# Changing a minibinder against bacterial TsaE

The target was the bacterial tRNA threonylcarbamoyladenosine biosynthesis protein TsaE.

Target sequence: MNENCFTFYSVSPTETEVFGETIGRLSGGGELLLLEGTLGAGKTVMVKGIAKGLDIKNEIVSPTFIIIRSYKGRLILNHIDLYRIDSIDGLGLEEYLDDEDSITVIEWGEKLLNHLPLDEYLLVRIDVVDENSREIVLEPRGERYIEYTRRIKDGISGY

Starting binder: MKEEFKKIFDEILKNNDDEGLLALSDAIDAVISKASPEERKKYTKLKKEFRKAYYREWKKRKQ

In silico complex, binder last:
């Protein structure tokens, strides 16, 4: 598991957004991304990047109070925020899995791991290093996401 | 080998075996990792079908 992980050190919110742009650019549809990080760690900045990589022109706004907001670009981006959620029963989140026309990105998404048996996903951990710097760790589960992580790593490292 | 996975999945579903679902998925991934492109598509589709069937039954139990 750790050998399949990729760690990227971002030195600015701009760099975090560019990292997200690479994720979005390389998405082929049906991906499930679980974003983990403290309040203010940069989860929504990452989502803005992903949206940019999908050619979404809309302003990305955290859906904390409405739980989910969807945007249309090259793929549909389903932006979900579980911050205020203690139980996922009745939310229908399982229906957002494996939709080939969309990518689903869940802020506070590690909560889902305790409620639903998830066999494939990409966990994106964003840890605060200092005021402007973040440690971003990609932790894949499943062959599909191991390959996706390698593509992201190559896309970042190509410079 | 697909029929063997289906037989295992039927038992997982019958027993509401969350950990079994994860283990079966890992076993299928081991096949996928060594498979031709055509076989990868076949088993990737199979995992998706199992997951959908499992979550459909999971949802019923939560109601």
């Amino acid at each position: 598991m750790n050998e399949n992980c990729f760690t990227f050190y971002s030195v600015s919110p701009t760099e975090t957004e560019v990292f997200g742009e690479t994720i979005g650019r390389l998405s082929g549809g049906g991906e499930l991304l679980l974003l983990e990080g403290t309040l203010g760690a940069g989860k929504t900045v990452m989502v803005k990047g992903i949206a940019k990589g999908l050619d979404i022109k809309n302003e990305i706004v955290s859906p904390t109070f409405i739980i989910i907001r969807s945007y249309k670009g090259r793929l549909i981006l389903n932006h979900i925020d579980l911050y205020r959620i203690d139980s996922i029963d009745g939310l229908g989140l399982e229906e957002y899995l494996d939709d080939e026309d969309s990518i689903t990105v869940i802020e506070w998404g590690e909560k889902l791991l305790n409620h639903l048996p998830l066999d494939e996903y990409l966990l994106v951990r964003i840890d605060v290093v200092d005021e402007n710097s973040r440690e971003i760790v990609l932790e894949p589960r499943g062959e599909r996401y191991i390959e996706y992580t390698r593509r992201i790593k190559d896309g970042i490292s190509g410079y | 080998m697909k029929e063997e996975f289906k037989k295992i999945f039927d038992e997982i579903l019958k027993n509401n075996d969350d950990e079994g679902l994860l283990a079966l998925s890992d076993a299928i991934d081991a096949v996928i990792s060594k498979a031709s492109p055509e076989e990868r598509k076949k088993y990737t589709k199979l995992k998706k079908e199992f997951r959908k069937a499992y979550y459909r039954e999971w949802k019923k139990r939560k109601q």

Every structure and binding outcome here was predicted computationally, and none was measured.

## 1. Positions 25 and 51

The first design changed binder S to M at position 25 and R to H at position 51. Its predicted binding was far worse than that of the reference, the best design so far and initially the starting sequence. No reliable pose emerged. S25 had hydrogen-bonded to target D119, and R51 had formed salt bridges with target D98 and D119. Methionine lacks a hydroxyl and histidine is mostly neutral, so both probably suited these acids poorly.

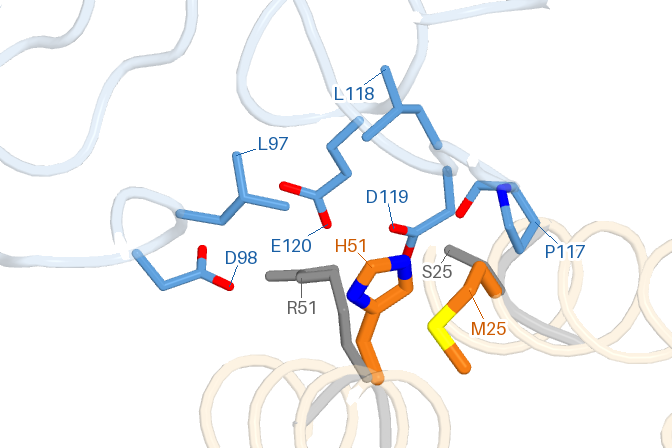
R to H at position 51 and S to M at position 25, overlaid on the reference pose near target D98 and D119, with old side chains gray, new ones orange and target residues blue. Dashes in these pictures mark polar contacts in a single prediction; the discussion ignores those that don't recur across predictions.

## 2. Positions 26 and 48

Relative to the reference, D to A at position 26 with K to D at position 48 greatly weakened the predicted association. The binder's placement became uncertain. D26 had paired with target R141, and K48 with target E100. Alanine cannot form a salt bridge, and the new aspartate probably faced repulsion.

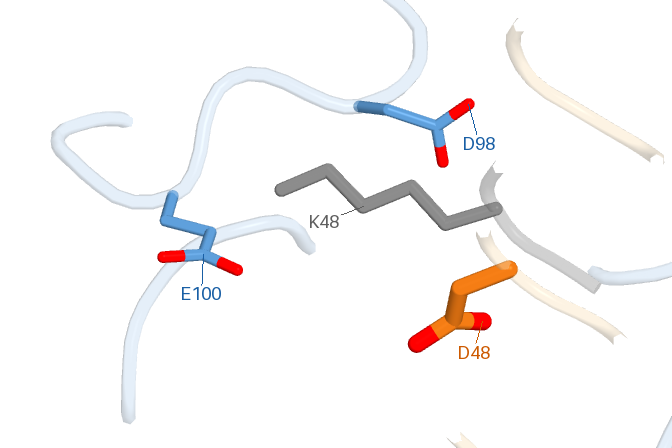
K to D at position 48, beside target D98 and E100.

## 3. Positions 21, 29 and 47

With L to A at position 21, D to P at position 29 and K to R at position 47, modelled binding was severely impaired. There was no dependable pose. Arginine kept the charge that had paired with target E120, so likelier causes were proline disrupting the second helix or alanine offering less contact with target P117.

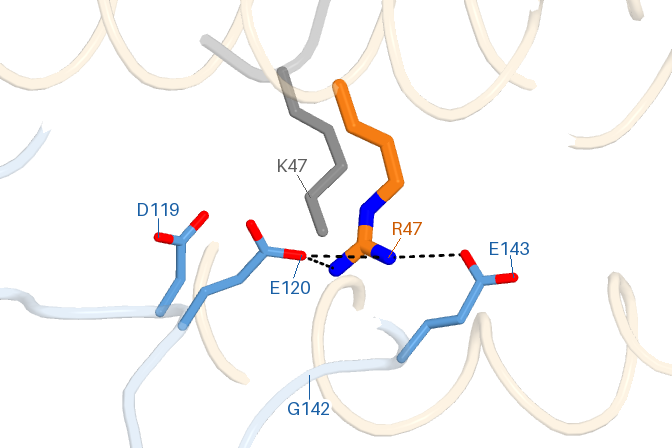
K to R at position 47, near target E120.

## 4. Positions 21, 51 and 55

Changing L to I at position 21, R to Y at position 51 and Y to M at position 55 sharply weakened predicted binding. No convincing complex formed. Losing R51's charge may have mattered, as may losing Y55's hydrogen bond to the target's P117 backbone.

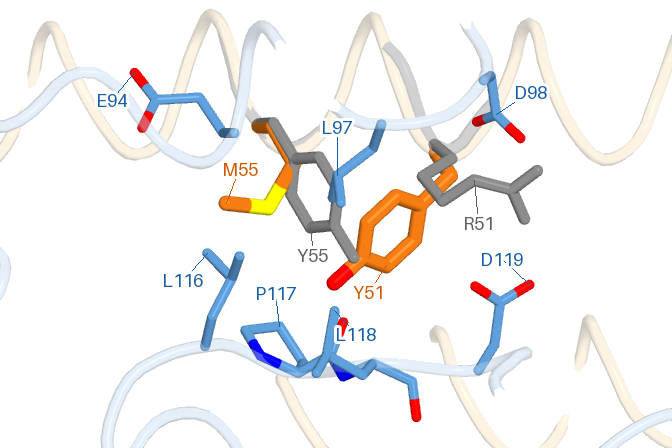
Y to M at position 55 and R to Y at position 51, overlaid on the reference pose near target D98 and P117.

## 5. Positions 22 and 55

The design with L to F at position 22 and Y to W at position 55 was predicted to bind far worse than the reference. It could not be placed reliably. Both original side chains had rested against target P117, where larger ones may have fitted poorly.

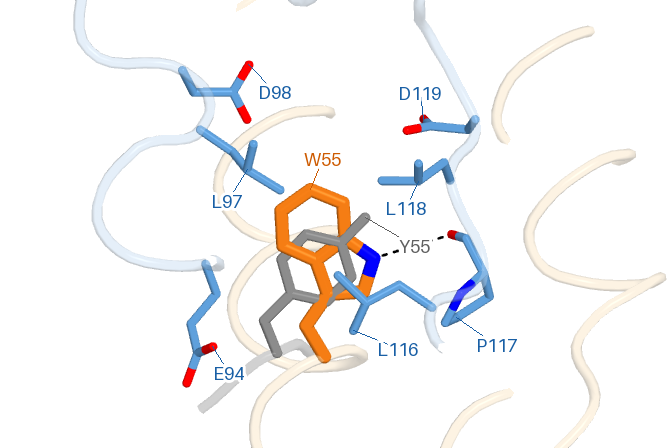
Y to W at position 55, near target L97 and P117.

## 6. Positions 25, 47 and 55

Together, S to T at position 25, K to Y at position 47 and Y to W at position 55 weakened the computed association. The binder moved: T25 and Y47 lay against target I66, and W55 against target S70, Y71, K72 and I76. Giving up the polar links to target D119 and E120 may have outweighed this new packing.

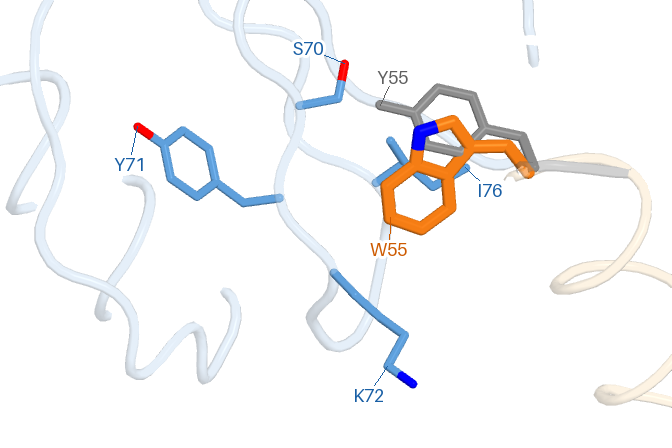
Y to W at position 55, with the old binder overlaid on the new pose near target Y71 and I76.

## 7. Positions 21, 55 and 58

With L to F at position 21, Y to L at position 55 and W to K at position 58, predicted binding was improved. All three changes were carried into the new reference.

F21 touched target D119 as well as P117. L55 kept only P117, dropping tyrosine's backbone hydrogen bond and its contacts with target E94, L97 and L116. K58 also met P117, whereas tryptophan had touched target I88 and L116. Binder K62 gained a salt bridge to target D89, while K59 lost one to target E95. A better fit around the proline and extra positive charge near an acidic surface may have helped, but no change was tested alone.

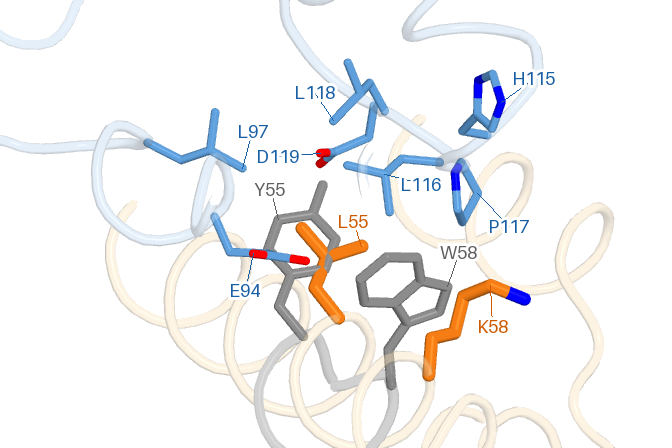
Y to L at position 55 and W to K at position 58, around target L116 and P117.

## 8. Positions 29 and 55

Changing D to N at position 29 and L to Y at position 55 greatly reduced expected binding. The pose was unresolved. D29 had hydrogen-bonded to the target's E143 backbone, despite lying near the like charge of target E120. Since the starting binder had accommodated Y55, asparagine was suspect, although tyrosine now had different neighbours.

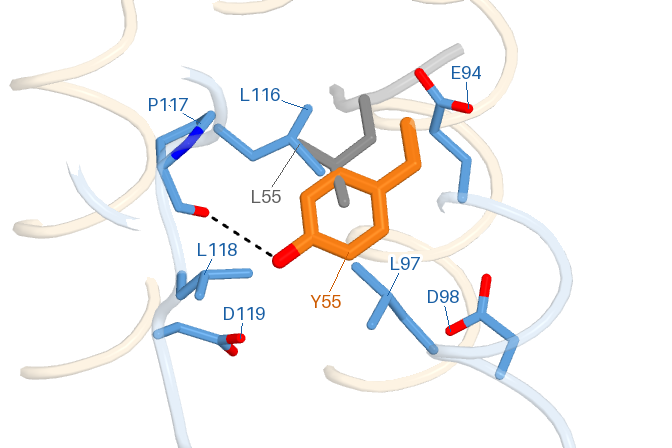
L to Y at position 55, near target L97 and P117.

## 9. Positions 29, 32 and 62

This design combined D to N at position 29, I to V at position 32 and K to R at position 62. Its computed binding was far worse, with no trustworthy pose. D29 and I32 had both touched target E143, so that contact may have suffered. Arginine preserved the charge facing target D89.

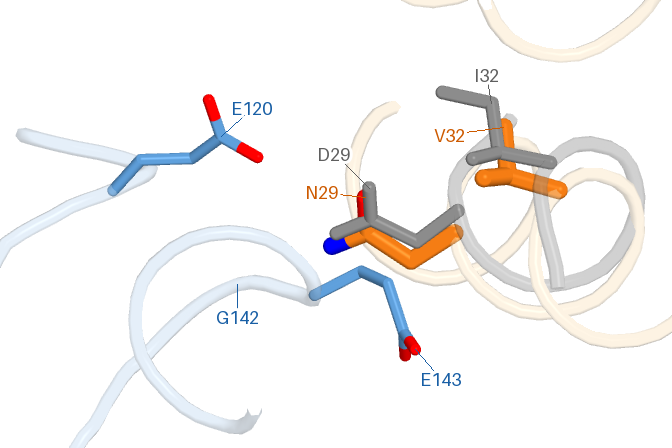
D to N at position 29 and I to V at position 32, beside target E143.

## 10. Positions 51 and 55

Relative to the reference, R to Y at position 51 with L to S at position 55 greatly weakened the modelled association. Placement was uncertain. R51 had bridged target D98, D119 and E120, which neutral tyrosine cannot do, and small, polar serine probably covered target P117 less well.

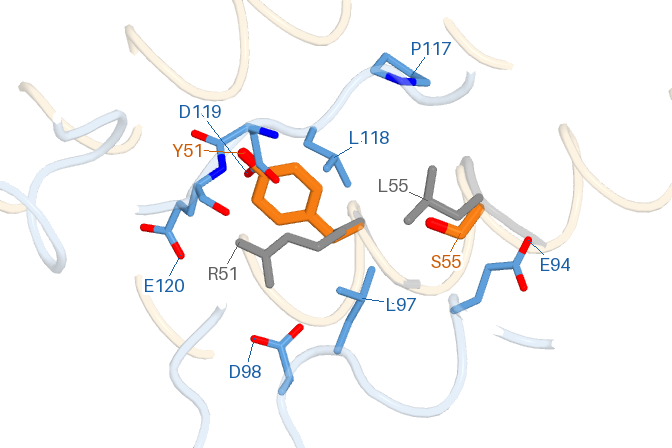
R to Y at position 51 and L to S at position 55, overlaid on the reference pose near target D98, P117 and D119.

## 11. Positions 18 and 21

With D to V at position 18 and F to N at position 21, predicted binding was heavily impaired. No clear pose remained. Both original residues had leaned on target P117, and asparagine likely made a poor substitute for a broad nonpolar ring.

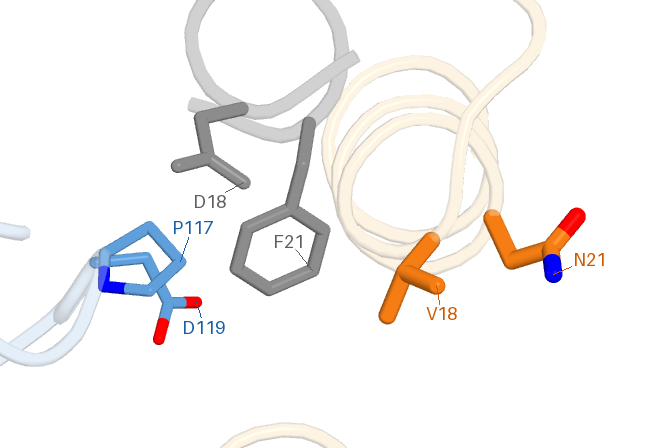
F to N at position 21 and D to V at position 18, overlaid on the reference pose near target P117 and D119.

## 12. Positions 55 and 62

Changing L to W at position 55 and K to Y at position 62 weakened predicted binding. W55 reached target L97 and L118 and hydrogen-bonded to the P117 backbone, replacing leucine's packing against that proline. Y62 touched target D89 without lysine's salt bridge. The new contacts apparently did not compensate.

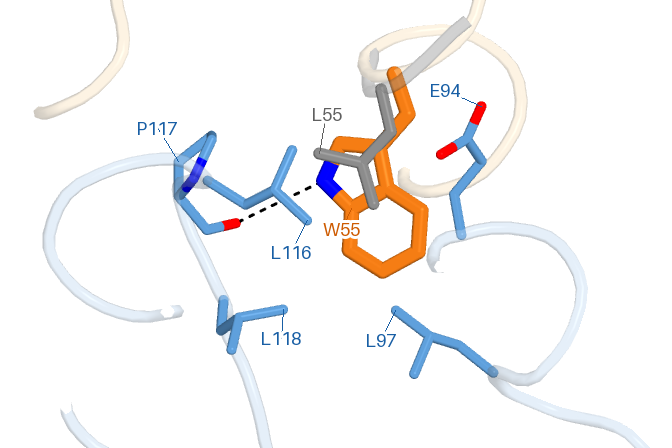
L to W at position 55, among target L97, P117 and L118.

## 13. Positions 22, 26 and 62

The design with L to A at position 22, D to Q at position 26 and K to L at position 62 was predicted to bind far worse. It lacked a reliable pose. The changes trimmed a side chain that had spanned target P117, L118, D119 and R141, and removed the charges paired with target R141 and D89. Any of these could have contributed.

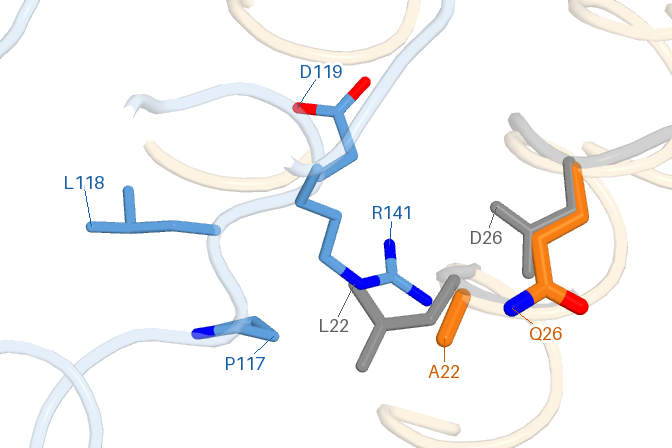
L to A at position 22 and D to Q at position 26, overlaid on the reference pose near target P117 and R141.

## 14. Positions 25 and 58

Together, S to K at position 25 and K to L at position 58 sharply weakened the computed association. The binder had no settled placement. Lysine's charge should suit target D119, but it may have been too long to replace serine there. K58's contact with target P117 may also have been missed.

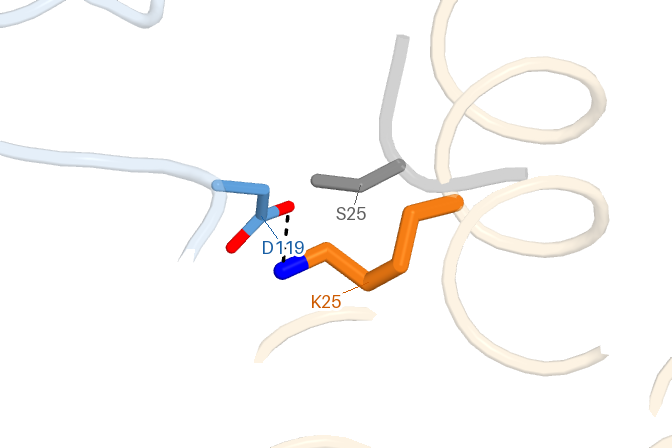
S to K at position 25, beside target D119.

## 15. Positions 36 and 44

With S to D at position 36 and T to R at position 44, modelled binding was improved, and this design became the reference. Neither original residue had touched the target consistently, and D36, in a loop, still did not. R44, on the third helix, formed salt bridges with target E143 and E147, while binder K48 gained a hydrogen bond to the target's D98 backbone. Arginine's reach and charge plausibly explained the gain, though it was not tested separately.

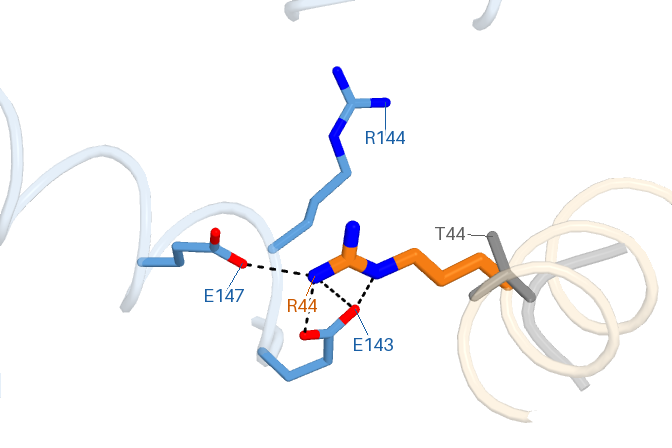
T to R at position 44, near target E143 and E147.

## 16. Positions 21 and 51

Changing F to H at position 21 and R to Y at position 51 greatly weakened predicted binding. H21 kept phenylalanine's contacts and added a hydrogen bond to the target's P117 backbone. Y51 lay against target L97, L118 and D119, but arginine's salt bridges vanished, as did K48's hydrogen bond. Lost charge pairing seemed the likeliest cause.

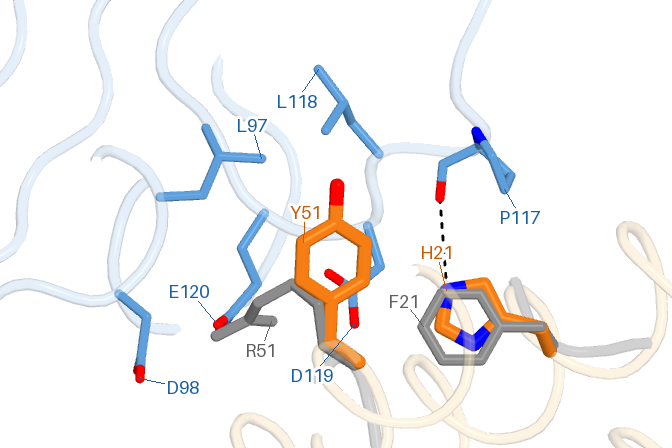
R to Y at position 51 and F to H at position 21, near target D98, P117 and D119.

## 17. Positions 32 and 58

This design changed I to Y at position 32 and K to W at position 58. Its computed binding was worse than the reference's. Y32 still touched target E143, W58 added target H115 and L116, and binder K59 paired with target E94. However, R44 lost its salt bridge to target E143, perhaps crowded out by tyrosine.

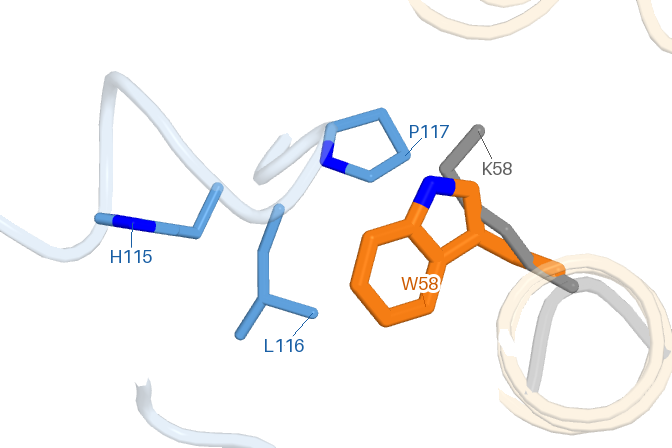
K to W at position 58, beside target H115, L116 and P117.

## 18. Positions 22, 29 and 59

Relative to the reference, L to Q at position 22, D to F at position 29 and K to R at position 59 greatly weakened the predicted association. No credible pose emerged. K59 had only grazed target E94, so disturbing L22's packing against target P117 or D29's hydrogen bond to target E143 probably mattered more.

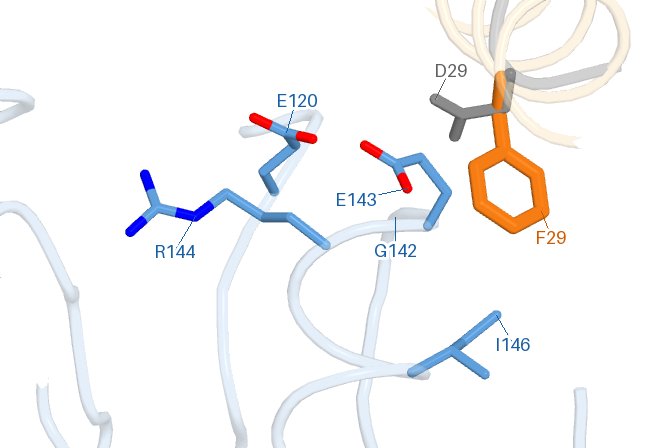
D to F at position 29, overlaid on the reference pose near target E120 and E143.

## What the predictions favored

Design 15 was best overall, with a confidently modelled interface and far better predicted binding than the start. It carried F21, L55 and K58 from design 7, plus D36 and R44.

Final binder: MKEEFKKIFDEILKNNDDEGFLALSDAIDAVISKADPEERKKYRKLKKEFRKAYLREKKKRKQ

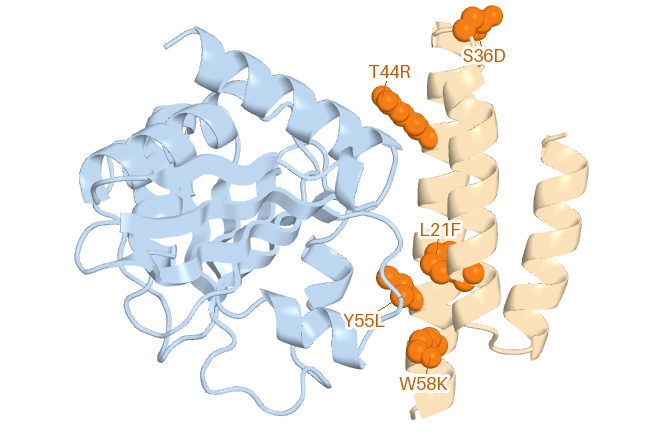
The final complex, with the target pale blue, the binder pale orange and side chains differing from the start as orange spheres.

The predictions favored surrounding target P117 with the binder's hydrophobic F21, L22, Y54 and L55, flanked by D18 and K58. They also favored long, positive side chains facing the target's acids: R51 at D98, D119 and E120, K47 at E120, K48 at E100, and R44 at E143 and E147. Short polar binder residues completed the interface, with S25 at target D119, D26 at target R141 and D29 at the target's E143 backbone.

Because changes always came in groups, the warnings are inferences. The predictions argued against replacing binder R51, L22 or D26, enlarging S25, reversing K48's charge or putting tryptophan at position 55. Every design that replaced D29 also fared far worse, despite its acidic neighbours, and extra contacts from bulky rings did not pay off when salt bridges were lost.